Student: The target is a bacterial DUF5652 domain-containing protein.

Target sequence: MNEQYEKWSEMAPLGLTFIGLGVSLVGEAIIRKGHGKPFWKWFFLGTLALVVLNSGMSIFGDAVKARALYEMSLKKGE

Starting minibinder: SIKKTIITLTKIVVKYNLTMINKVKKKADEGDDDEDKDVANLLISIDKVNISLLKKFAKELKKEVAEEEAANN

Tutor: All the structures and binding effects we discuss are computed predictions, with no measurements behind them.

Student: What does the binder substitution T10R do?

Tutor: Predicted binding is weaker, so the starting design remains the template, meaning the best design so far. T10, on the binder's first helix, hydrogen-bonds to target T17. With arginine, the binder cannot be placed reliably, so we can only infer that a long, charged side chain fits poorly here.

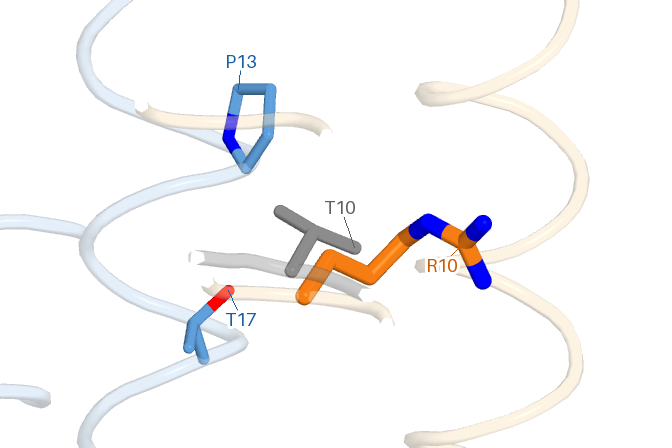
T10R near target P13 and T17, with the old side chain gray, the new one orange and target residues blue. These views use one predicted model apiece and draw its polar contacts as dashes; only those that persist from model to model count as bonds in the text.

Student: And Y16S, further along that helix?

Tutor: It ranks worse than the template. The tyrosine lies against target L21, S24 and L25 and hydrogen-bonds to E28. The variant yields no trustworthy complex, but serine is probably too short to do either job.

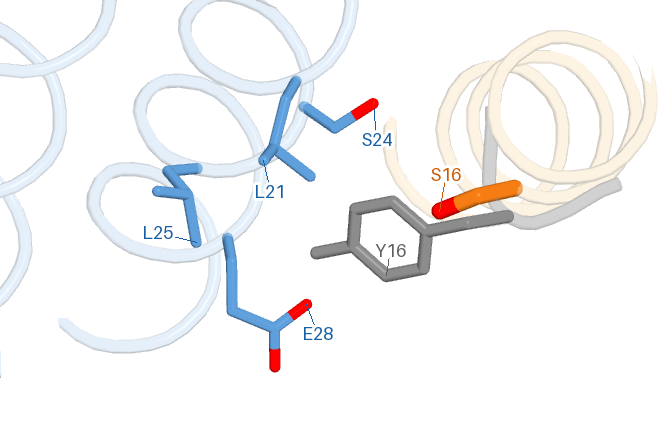
Y16S beside target L21, S24, L25 and E28.

Student: What happens with M20E?

Tutor: Predicted affinity is about unchanged, and the template stays. Both side chains touch target S24 and E28, but glutamate brings like charges together. Binder K23 gains a salt bridge to target E28, while binder Y16 and D47 lose their hydrogen bonds to the target. These and other shifts may cancel out.

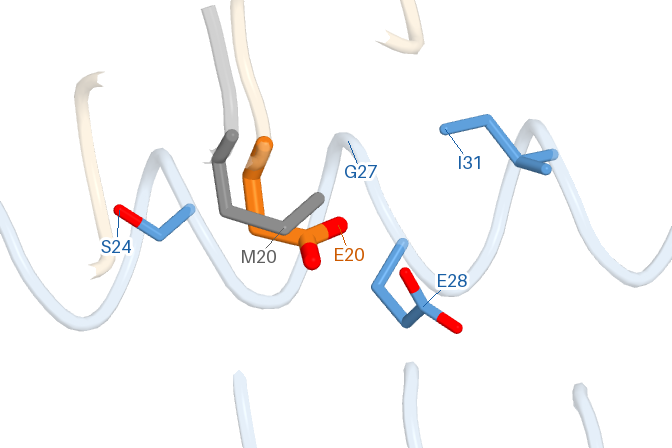
M20E with target S24, G27, E28 and I31.

Student: How about N50H, on the second helix?

Tutor: The modelled interaction gets weaker, so asparagine stays. It hydrogen-bonds to the backbone of target L16 and rests against G20. A ring may be awkward so near the target's backbone, though the variant's placement is too uncertain to show that.

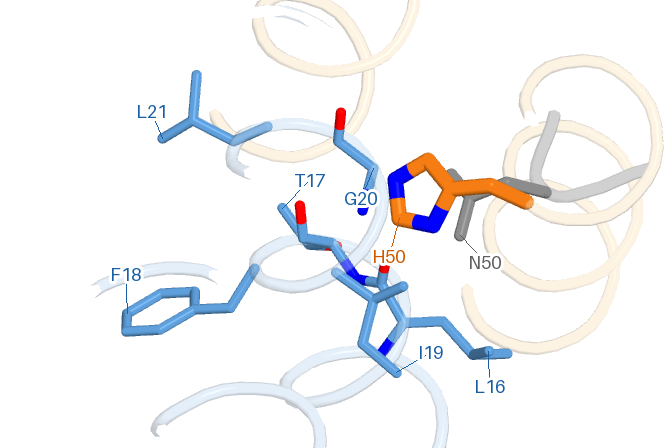
N50H, overlaid on the earlier design's pose, with target L16, T17, F18, I19, G20 and L21.

Student: What does K27F do?

Tutor: Predicted affinity increases greatly, and this variant becomes the template. Late in the first helix, lysine touches target I31 and H35 and hydrogen-bonds to the latter. Phenylalanine gives up that bond, keeps both neighbors and also covers target G34. Glycine leaves an open patch on a helix, which plausibly suits a flat, nonpolar ring better than a flexible, charged chain.

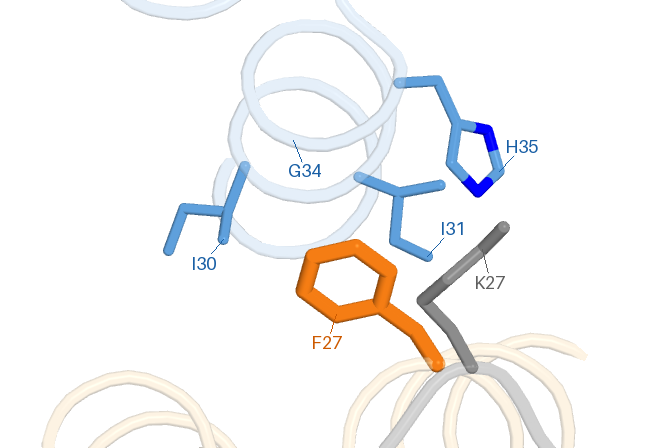
K27F beside target I30, I31, G34 and H35.

Student: And N17Q on that template?

Tutor: It is predicted to boost binding and is carried forward. Asparagine touches target G20 and hydrogen-bonds to S24. Glutamine keeps only the G20 contact, while binder N50 loses its own contact with that glycine. The longer side chain may fill the space more comfortably, but the contacts don't explain the gain.

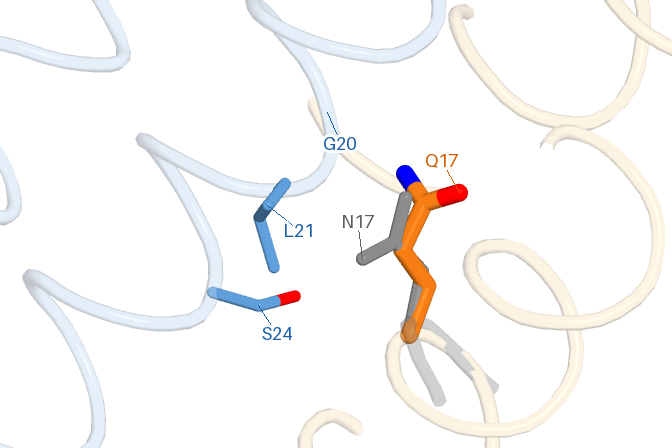
N17Q with target G20, L21 and S24.

Student: What about E64H?

Tutor: The ranking is much the same, so E64 stays. Toward the end of the second helix, a hydrogen bond to target S9 gives way to a contact with target Y5, and binder K3 gains a salt bridge to target E10. It looks like an even trade.

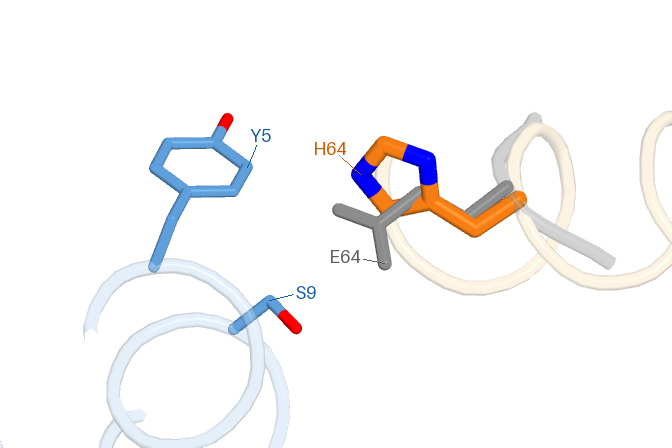
E64H near target Y5 and S9.

Student: How does F57W fare?

Tutor: Predicted affinity decreases, and the template keeps phenylalanine, which nestles among target W8, A12, P13 and L16. Tryptophan reaches target S9 but leaves L16, and binder L54 loses contact with target P13. The larger ring seems to unsettle this hydrophobic cluster.

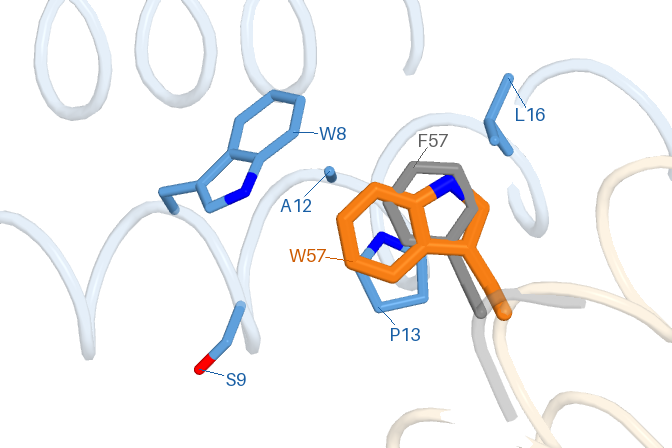
F57W among target W8, S9, A12, P13 and L16.

Student: What does M20E do on the current template?

Tutor: Again, predicted binding hardly changes, and methionine stays. Glutamate preserves the contacts with target S24 and E28, despite sharing the latter's charge. Target E28 gains a salt bridge from binder K23 and loses the hydrogen bond from binder Y16, so the lysine may be offsetting the costs.

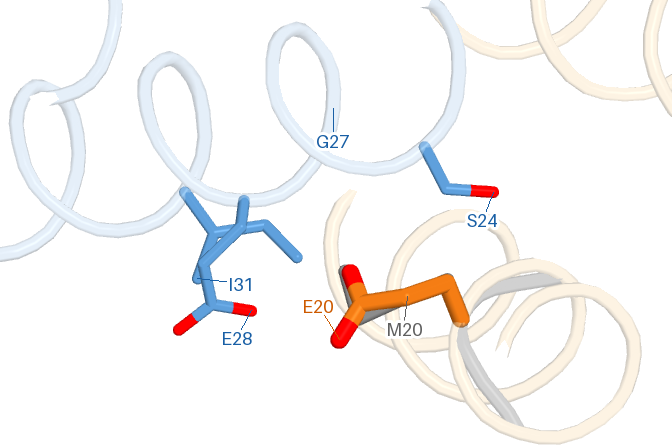
M20E on the updated template, with target S24, G27, E28 and I31.

Student: And V24L, one turn along?

Tutor: The modelled interaction gets stronger, making this the template, with F27 and Q17 retained. Valine touches only target G27 in the preceding template, whereas leucine spans G27 and I31. Binder F27 also reaches target I30, and binder K23 forms a salt bridge with target E28. Leucine's extra length probably helps fill the hollow over the glycine.

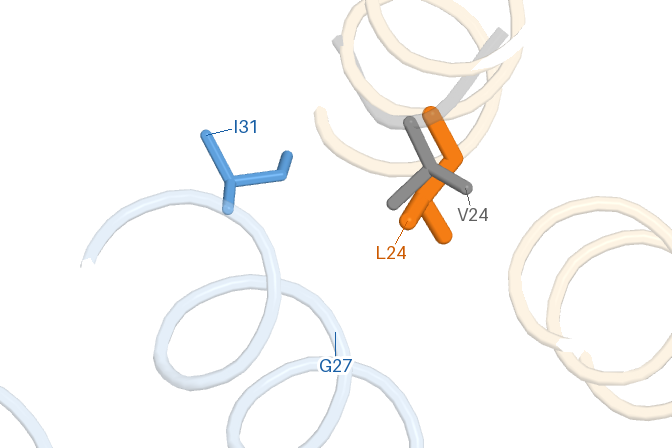
V24L facing target G27 and I31.

Student: What about G31I, in the binder's loop?

Tutor: It ranks about level with the template and is not kept. The glycine has no consistent target contact, and isoleucine only grazes target G34. Binder M20 picks up target G27, but the loop position itself seems too peripheral to add much.

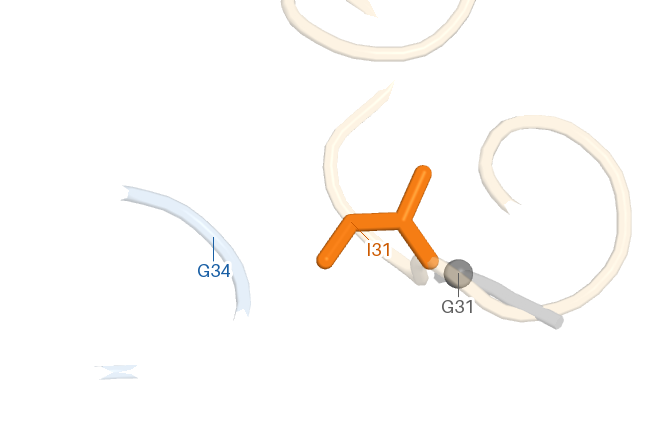
G31I near target G34.

Student: What comes of L43G?

Tutor: This substitution is predicted to diminish binding, so leucine stays. From the second helix it meets target V23 and V26, while glycine scarcely reaches V23. New contacts from binder M20 and V39 apparently don't compensate. Glycine removes nonpolar surface and may also destabilize the helix.

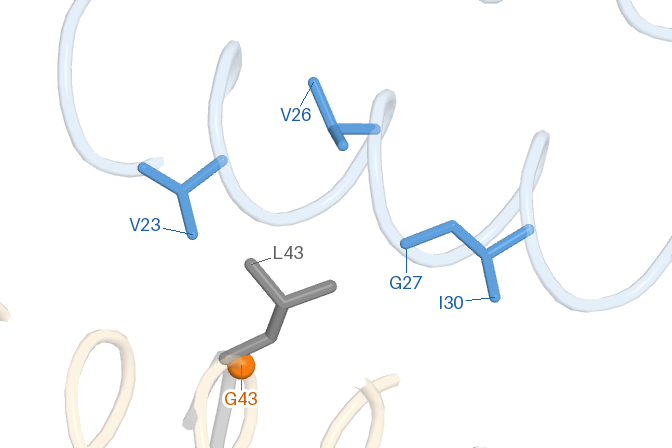
L43G with target V23, V26, G27 and I30.

Student: How does N50H do on this template?

Tutor: It ranks worse here too and is dropped. Histidine retains asparagine's hydrogen bond to the backbone of target L16, adds one to that of G20, and presses against L16, I19 and G20. However, binder L9 and T10 lose their interactions with target T17, and binder L24 leaves target G27. The ring may make its local gains by displacing the first helix.

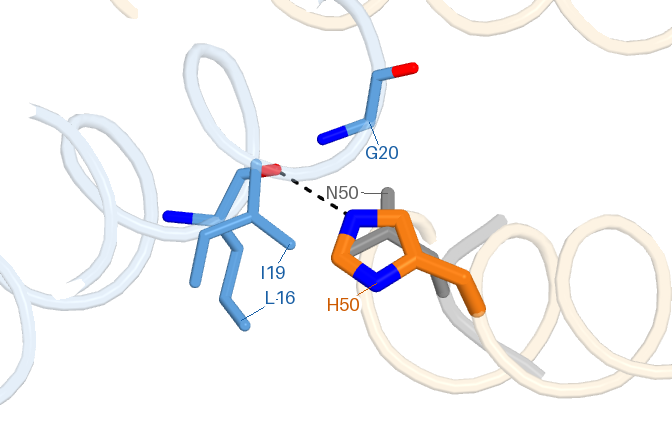
N50H beside target L16, I19 and G20.

Student: And L43I?

Tutor: Predicted affinity holds roughly steady, leaving the template as it is. Isoleucine keeps leucine's contacts with target V23 and V26 and adds G27, while binder K23 loses its salt bridge. Together with L43G, this suggests that nonpolar bulk matters here more than the exact branching.

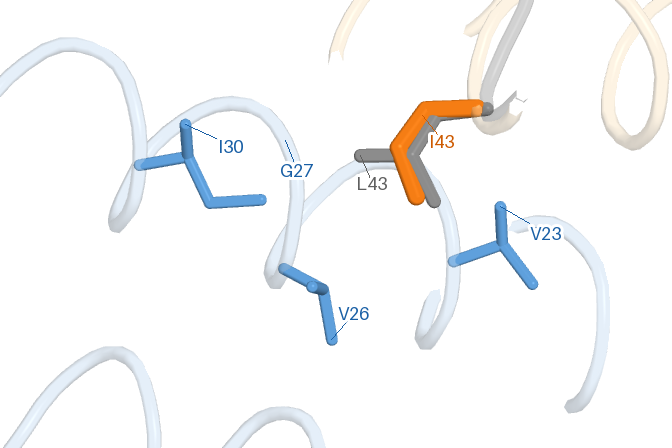
L43I with target V23, V26, G27 and I30.

Student: What does L54K do?

Tutor: Predicted binding is far weaker, so L54 stays. Leucine sits against target P13, L16 and T17, and lysine keeps only the last two. Beyond that lost contact, the likely cost is stripping water from a charged group in a largely nonpolar patch with no partner for it.

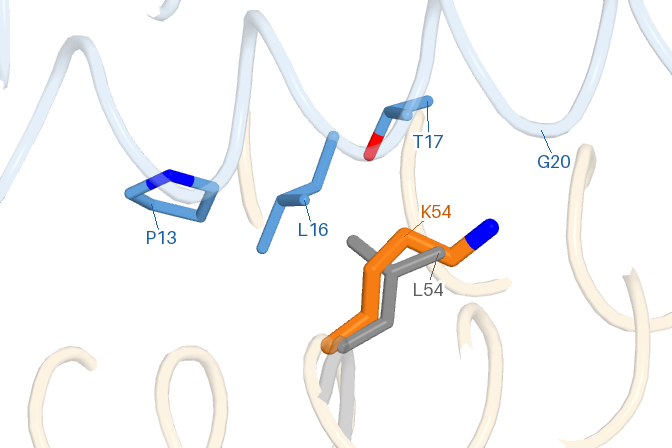
L54K among target P13, L16, T17 and G20.

Student: What about L24Q?

Tutor: Predicted affinity decreases, and leucine is retained. Glutamine still touches target G27 and I31 and even hydrogen-bonds to the G27 backbone. But binder F27 loses target I30, and binder L43 loses target V23 and V26. A polar amide probably disturbs the surrounding nonpolar packing by more than its bond repays.

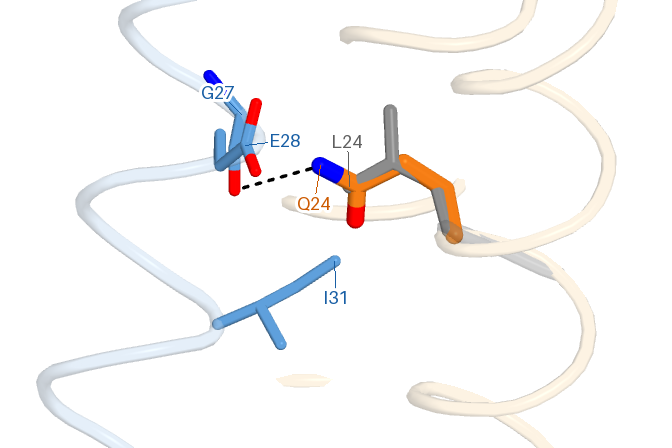
L24Q near target G27, E28 and I31.

Student: Which design is best overall?

Tutor: The template carrying N17Q, V24L and K27F. It ranks far better than the start, and its interface is predicted with confidence.

Final sequence: SIKKTIITLTKIVVKYQLTMINKLKKFADEGDDDEDKDVANLLISIDKVNISLLKKFAKELKKEVAEEEAANN

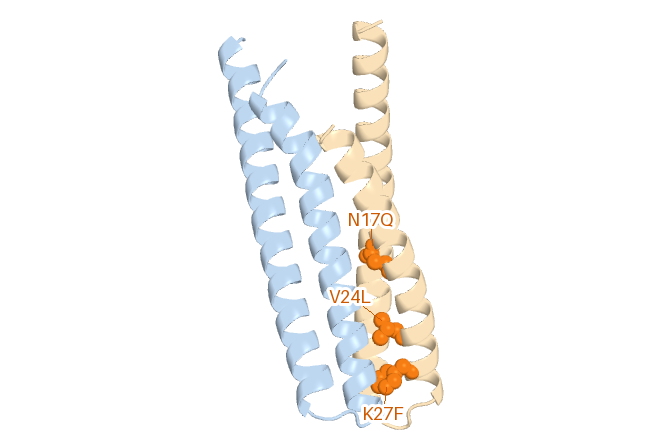
The whole final complex, with the target pale blue, the binder pale orange and the side chains from N17Q, V24L and K27F as orange spheres.

Student: So what does this target want from a binder?

Tutor: The predictions favor well-fitted, mostly nonpolar side chains along its glycine-studded helical face. On the binder's first helix, that means an aromatic ring at 27 over target I30, I31, G34 and H35, leucine at 24 over target G27, and glutamine at 17 over target G20. They also favor keeping binder T10 and Y16, which hydrogen-bond to target T17 and E28 respectively.

On the second helix, they favor leucine or isoleucine at 43, a compact asparagine at 50, and L54 and F57 against target P13 and L16. Binder positions 20, 31 and 64 tolerate the substitutions tried, without predicted gain.

They disfavor positive charge at binder position 10 and especially 54, stripping bulk from 16 or 43, enlarging 50 or 57, and a polar amide at 24. Extra contacts or hydrogen bonds do not by themselves raise predicted affinity, so judge each substitution by what happens to its neighbors too.